A binder that docks against a β-sheet must satisfy backbone hydrogen-bonding groups while fitting a surface of mixed nonpolar, polar and charged side chains. The site considered here, on a WD40 repeat domain-containing protein from Aphanizomenonaceae, poses this problem to a 65-residue minibinder.

Target sequence: EQFTLEGHSSRVYAVAVTADNQRVISGSSDNTVKVWNLQTGEEQFTLEGHSSLVTAVAVTADNQRVISGSDDKTVKVWNLQTGEEQFTLEGHSSRVYAVAVTADNQRVISGSLDNTVKVWNLQTGEEIATFTGDSDFLSCAVALPNQFTDTLTIVAGDAGGMVHFLKLENGGE

Starting binder sequence: MLRLYVSVRVGSIKSIYIEEDKEEGEYALIFEDKDGNEVYVYFPLKSEAESIKNHIKKFIELFKQ

Structure prediction before any mutation:
């Protein structure tokens, strides 16, 4: 991704653009998430709460929420309009390196250096499922197999050079 | 419960491409390894298959760094 946001003193580890192309989300070595106006380059929010590096960010398709993953072992969910933290998702035992959100805005996916991928309910903040792999998870993404289904296909890449295709079963009765 | 469907080693991949399965109305994301073996993952929409393909290509680049 080729963004230049001049005047920033903090190292940026993660960026995402909102679906409406109005804002940029950044995760930084100063433990914050920042929200920027894409047209003007002006910072709109600094989102504080993580206690270590913010290594991953994502934005919901409805442009309502920001998801952040951190070396502090948590995923946080933030209101994009107000900048307020909504949830802290705890359960990973090591750094969270990757996050993703489903297109229906119902679930968060996180990949961690604890060798797990976790799925979380975005409405309640509760952990739905965990997959345990053999090495650190460095990336994740999610797709639905059809327009309106409870079955999810999750893609996660690990430090061993493996890409895993996972299916969430019995979670959406 | 997350169930593993299939795993693909990125270092063995020769090509990644998408084909339409017209009979089923789906799109296959296809991984061909250096030995000619193929793995298929199906999506109902081409855009979903393309999004996942692009993510995996980004993962490969990140993994090399």
């Amino acid at each position: 991704e080729q963004f230049t946001l001049e005047g920033h003193s903090s190292r940026v580890y993660a960026v995402a653009v909102t679906a409406d192309n109005q804002r940029v989300i950044s995760g930084s070595s100063d433990n914050t998430v920042k929200v920027w106006n894409l047209q003007t380059g002006e910072e709109q929010f600094t989102l504080e709460g993580h206690s270590s590096l913010v290594t991953a960010v994502a934005v919901t398709a409805d442009n309502q929420r920001v998801i952040s993953g951190s070396d502090d072992k948590t995923v946080k969910v933030w209101n994009l309009q107000t900048g307020e933290e909504q949830f802290t998702l705890e359960g990973h035992s090591s750094r969270v390196y990757a996050v993703a959100v489903t297109a229906d805005n119902q679930r968060v996916i996180s990949g961690s250096l604890d060798n797990t991928v976790k799925v979380w309910n975005l409405q309640t903040g509760e952990e739905i499922a965990t997959f345990t792999g053999d090495s650190d998870f460095l990336s994740c993404a999610v797709a639905l197999p059809n327009q309106f289904t409870d079955t999810l296909t999750i893609v996660a890449g690990d430090a061993g050079g493996m890409v895993h295709f996972l299916k969430l079963e019995n979670g959406g009765e | 419960m997350l169930r593993l469907y299939v795993s693909v080693r990125v270092g063995s991949i020769k090509s990644i491409y998408i084909e339409e399965d017209k009979e089923e109305g789906e799109y296959a994301l296809i991984f061909e390894d250096k030995d000619g073996n193929e793995v298929y993952v199906y999506f109902p929409l081409k855009s979903e298959a393309e999004s996942i393909k692009n993510h995996i290509k980004k993962f490969i680049e990140l993994f090399k760094q």

All structures and effects on binding are computational predictions, not measurements. Binder residues are numbered 1 to 65, and every target residue mentioned has a number above 100. Initially, the binder's first strand and its flanking residues pair with the target backbone from G161 to E169, while its helix lies across target residues including A141, V155 and V163. Each variant is built on the working design, the best so far, and replaces it only when predicted binding improves.

Under S51Y, the interface with the target is predicted to become stronger. Serine at this helix position has no steady partner, whereas tyrosine rests against target A141, although binder P44 loosens its contact with N146. The ring plausibly covers a small nonpolar patch that serine cannot reach. S51Y is carried forward.

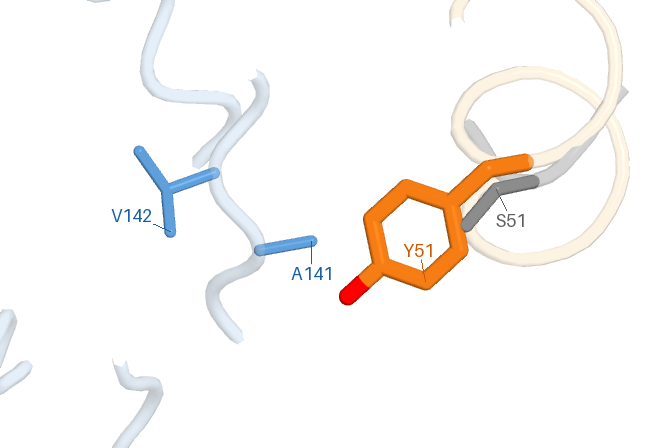
S51Y beside target A141 and V142, with the old side chain in gray, the new one in orange and target residues in blue. In every panel, a dashed line is a polar contact in that particular model; the text goes by what most predictions agree on, which may be fewer bonds.

The binder with E48D is expected to match the working design. In the helix, glutamate touches target A143 and L144, while aspartate, one methylene shorter, reaches only L144. The A143 contact seems to matter little when the charge is preserved, and E48 stays.

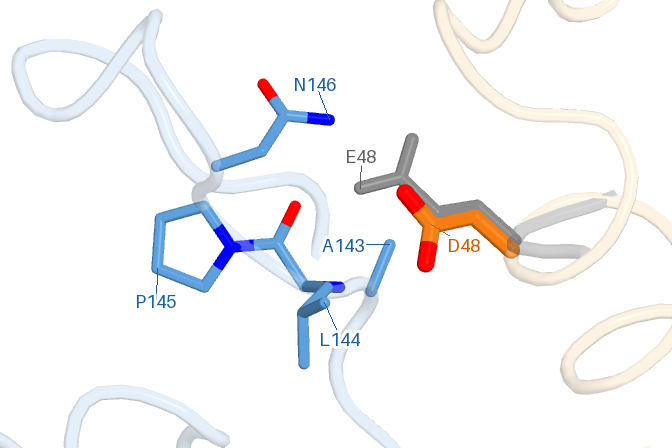
E48D with target A143, L144, P145 and N146.

For modelled binding, the combination of M1S and P44E is beneficial. The first residue gives up its backbone hydrogen bond to target E169 and now only grazes the target. In a binder loop, E44 hydrogen-bonds to and lies against target N146, which proline only brushed. This polar contact may outweigh the terminal loss, but neither mutation is tested alone. Both enter the working design.

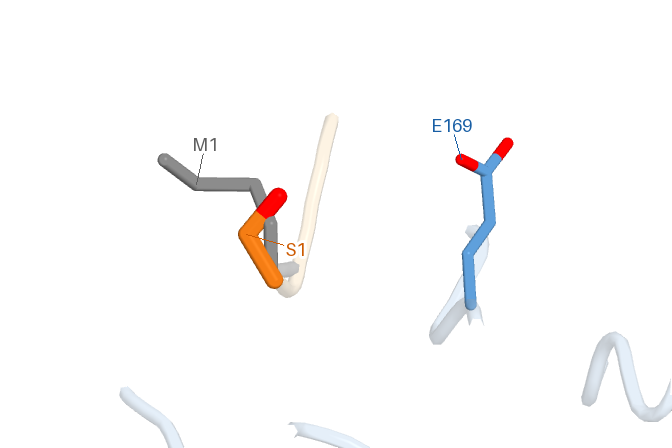
M1S near target E169.

For the variant with L2M, S7V and F31I, computed binding improves. M2 keeps leucine's contacts with target V119, A129, T130, F131 and L166 but not L168. On the first strand, V7 trades a hydrogen bond to H164 for packing against M162 and H164, while I31, on the third strand, still meets F165. Valine's preference for strands and its nonpolar surface may help, though the credit cannot be divided. All three are kept.

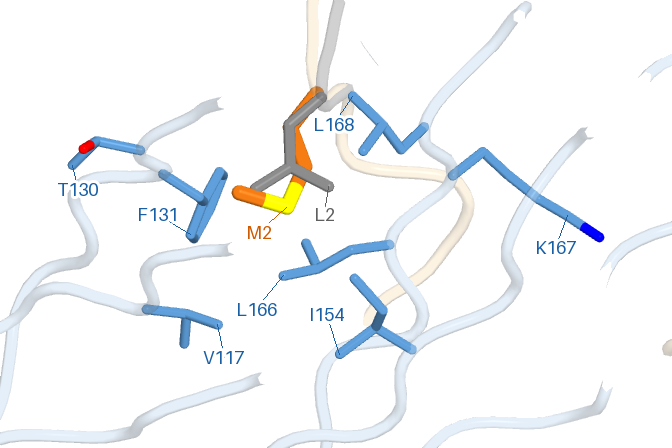
L2M among target V117, T130, F131, I154, L166, K167 and L168.

R3E with H55F weakens predicted binding. Position 3, on the first strand, retains its backbone bond to target K167 but loses its packing there and its salt bridge to E169, which a glutamate could repel. In the helix, F55 gains contact with V155 but cannot make histidine's hydrogen bond to S139. Either polar loss could be responsible, and neither mutation is adopted.

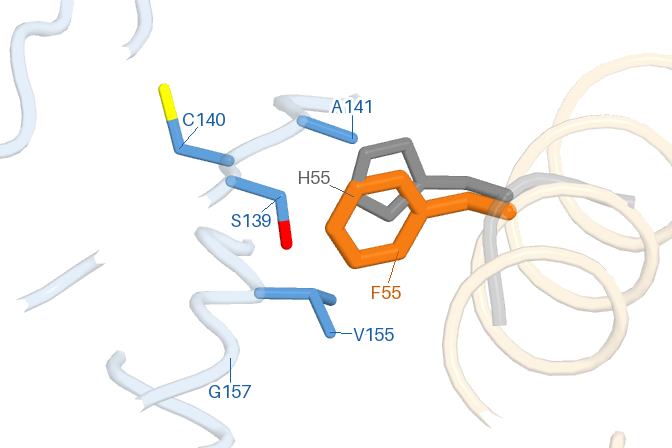
H55F with target S139, C140, A141, V155 and G157.

Under L4T, Y5L and V10I, the modelled interface becomes far weaker. On the first strand, L4 sits against target F131, H164 and L166, whereas the smaller, more polar threonine makes only glancing contact. L5 and I10 keep the backbone bonds and partners of the residues they replace. Lost nonpolar burial at position 4 is the most visible change, but it need not be the only cause. The set is discarded.

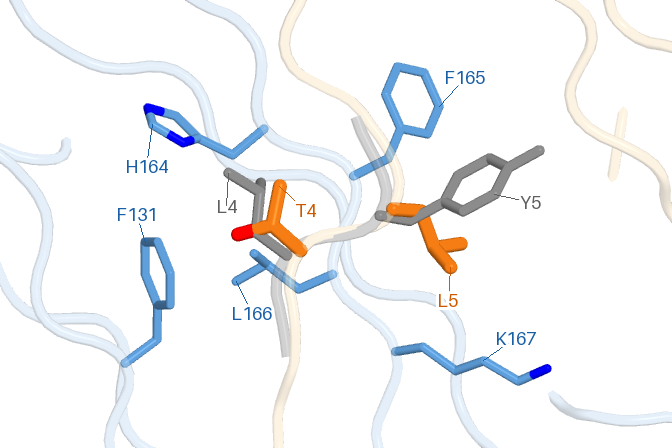
Y5L and L4T against target F131, H164, F165, L166 and K167.

The binder with V6A is predicted to underperform the working design. Both residues pair with the backbone of target F165 and pack against it, and elsewhere the bond from binder E44 to N146 disappears. Alanine presumably covers less of the aromatic ring and supports a strand less well than β-branched valine. V6 is retained.

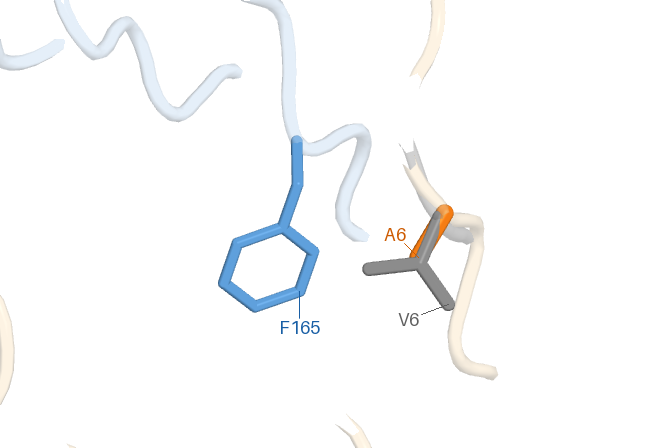
V6A next to target F165.

For predicted binding, R3L, V10Q and E44K together are strongly detrimental. L3 keeps the backbone pairing with target K167 but forfeits the packing there and the E169 salt bridge. K44 loses the hydrogen bond to N146 and only skims that loop, while Q10 preserves valine's contacts with G161. Removing polar links at two separate places may explain the size of the drop, and the working design stands.

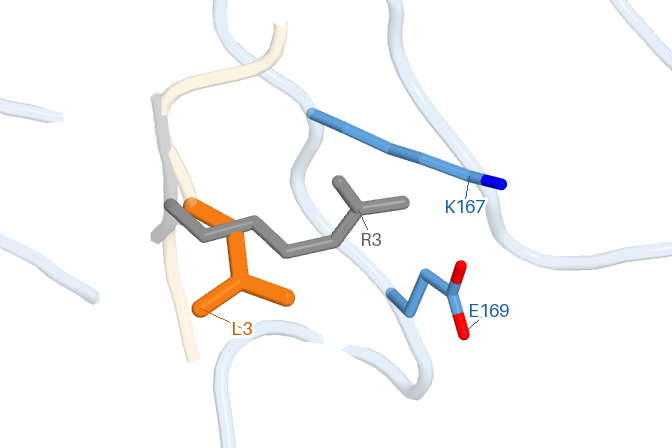
R3L with target K167 and E169.

For the variant with E44S, E48Y and I56L, binding is expected to deteriorate. S44 exchanges the hydrogen bond to target N146 for a backbone bond to P145. Y48 reaches A103 but lacks the bond that E48 makes to the L144 backbone in the working design, and L56 in the helix adds V163 to its F165 contact. The added contacts apparently fail to compensate for what the two glutamates provide, so none of these mutations is kept.

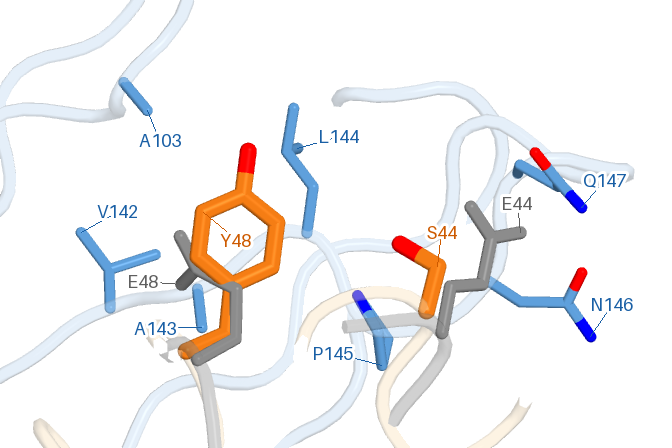
E48Y and E44S with target A103 and the stretch from V142 to Q147.

Y17R with I56V leaves computed binding essentially unchanged. Position 17, on the second strand, has no steady target contact with either side chain. Shortening I56 turns its packing on F165 into faint contact with V155, V163 and F165. Unless the two effects cancel, this suggests some latitude at both positions. The pair is not carried forward.

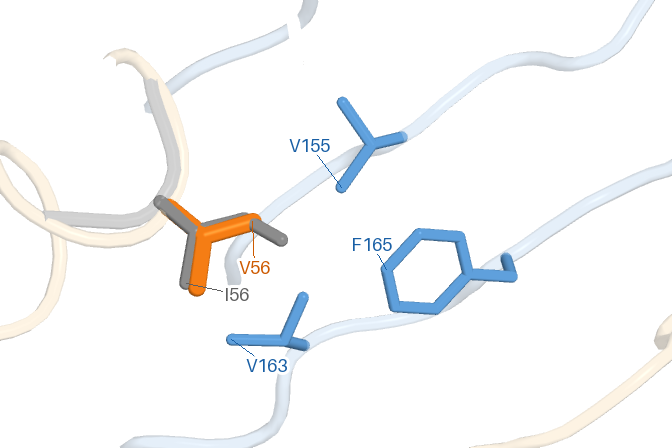
I56V near target V155, V163 and F165.

Under L4F, I56V and F63L, the interface is predicted to become much weaker. F4 leaves leucine's site among target F131, H164 and L166 and instead packs and pairs with K167, while binder R3 loses its salt bridge to E169. Near the helix end, L63 keeps G161 but loses A159, and V56 again makes only faint contact. Since I56V was tolerated alongside Y17R, a reasonable inference is that the bulky ring displaces the first strand, with F63L possibly adding to the cost. The variant is set aside.

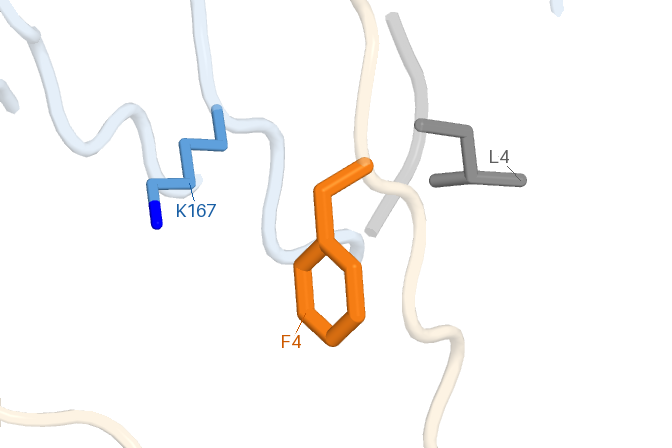
L4F near target K167, with the old binder superposed on the new pose.

The binder with Y5L alone trails the working design by a wide margin in the predictions. Leucine keeps the backbone bond to target F165 and still touches F165 and K167. Elsewhere, binder R3 loses its packing on K167 and E44 gains a backbone bond to P145. These shifts hardly explain so large an effect. Tyrosine's flat ring may cover the phenylalanine and the lysine's aliphatic stem more fully, and its loss could account for much of the earlier result with L4T and V10I. Y5 stays.

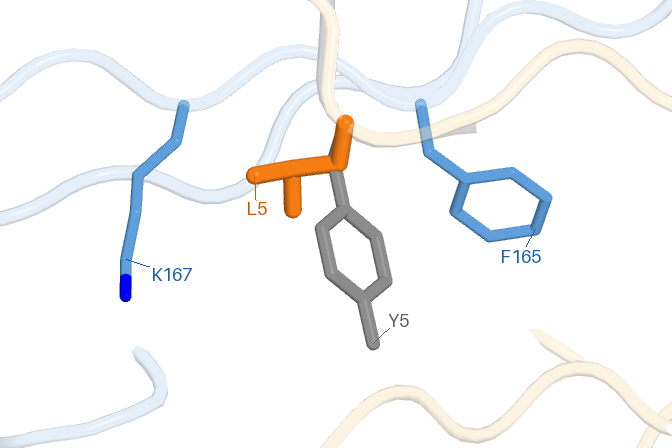
Y5L with target F165 and K167.

For modelled binding, the set S1M, H55F and F63Y is detrimental. M1 now lies against target G172 and E173, without recovering its original bond to E169. Y63 hydrogen-bonds to the backbone of D158 and A159 but no longer packs against A159. F55 again gains V155 at the expense of the S139 hydrogen bond, and binder I52 loses A141. The recurrence casts suspicion on H55F without isolating it, and all three are dropped.

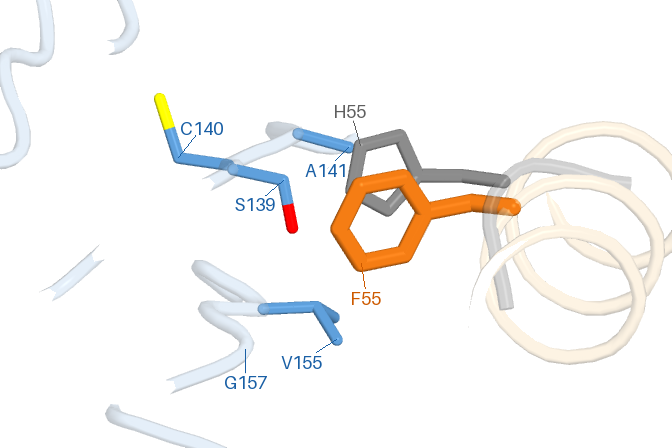
H55F in this triple mutant, with target S139, C140, A141, V155 and G157.

For the V10I variant, predicted binding persists about unchanged. Either residue, in the loop after the first strand, touches target G161 and forms a backbone bond with it. The extra carbon finds no new partner, making V10I an unlikely cause of the earlier loss with L4T and Y5L. V10 remains.

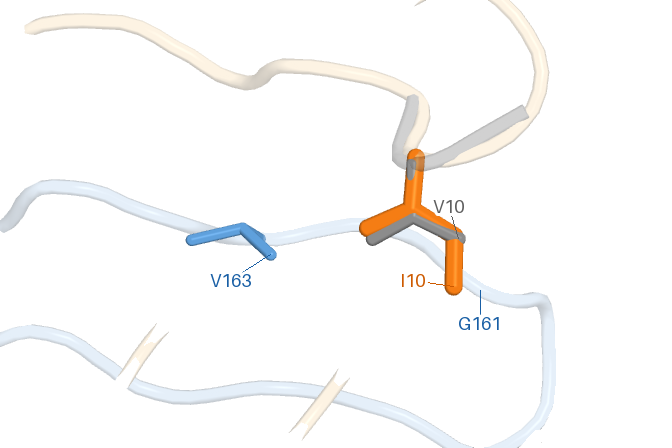
V10I beside target G161 and V163.

R3D with E48I is computed to weaken binding greatly. D3 keeps only the backbone bond to target K167 and puts a negative charge where arginine paired with E169. I48 still touches A143 but loses both the packing and the hydrogen bond at L144, and the bond from binder E44 to N146 also goes. As with R3L and E44K, a large drop accompanies disruption of both polar regions. Neither mutation is retained.

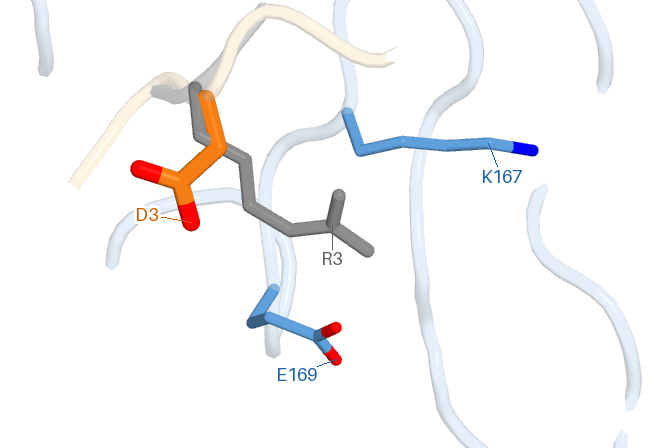
R3D with target K167 and E169.

Under Y5L and H55F, the interface is expected to become far weaker. L5 keeps tyrosine's partners, and F55 once more exchanges the S139 hydrogen bond for contact with V155. Binder R3, E48 and I52 lose packing on target K167, L144 and A141, respectively, although F43 and E44 gain contacts with P145. Because Y5L alone causes a large predicted loss, this result says little about H55F. The working design is left as it is.

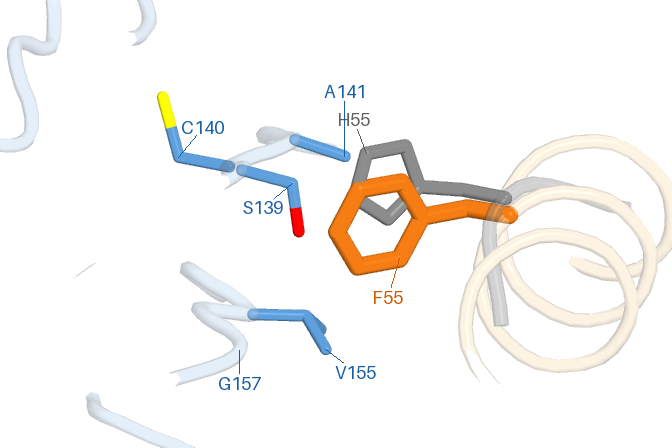
H55F in this double mutant, with target S139, C140, A141, V155 and G157.

The best design overall carries M1S, L2M, S7V, F31I, P44E and S51Y. Its interface is modelled with confidence, and it is predicted to bind far better than the starting design.

Final binder sequence: SMRLYVVVRVGSIKSIYIEEDKEEGEYALIIEDKDGNEVYVYFELKSEAEYIKNHIKKFIELFKQ

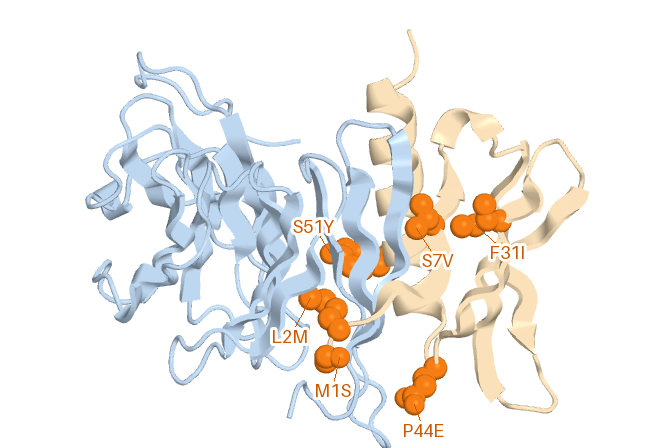
The final complex, with the target in pale blue, the binder in pale orange and side chains that differ from the start as orange spheres.

The predictions favor a binder whose first strand pairs with the target backbone from G161 to K167 and carries well-fitted side chains. Single mutations give the clearest support to tyrosine over leucine at position 5 and valine over alanine at 6, both against target F165. Combined mutations point to arginine at 3 for E169 and leucine at 4 for F131, H164 and L166, and are compatible with nonpolar residues at 2, 7 and 31.

Along the helix, the predictions favor tyrosine at 51 over target A141 and, less certainly, histidine at 55 for its bond to S139, while F59 and F63 cover the region around G161. Glutamates at 44 and 48 supply hydrogen bonds to the target loop at N146 and L144. Conservative changes at 10, 48 and 56 appear tolerated. The changes to avoid are leucine at 5, alanine at 6 and, on the evidence of combinations, acidic or aliphatic residues at 3, a small polar or bulky aromatic residue at 4, and trading the hydrogen bonds at 44, 48 or 55 for more nonpolar contact.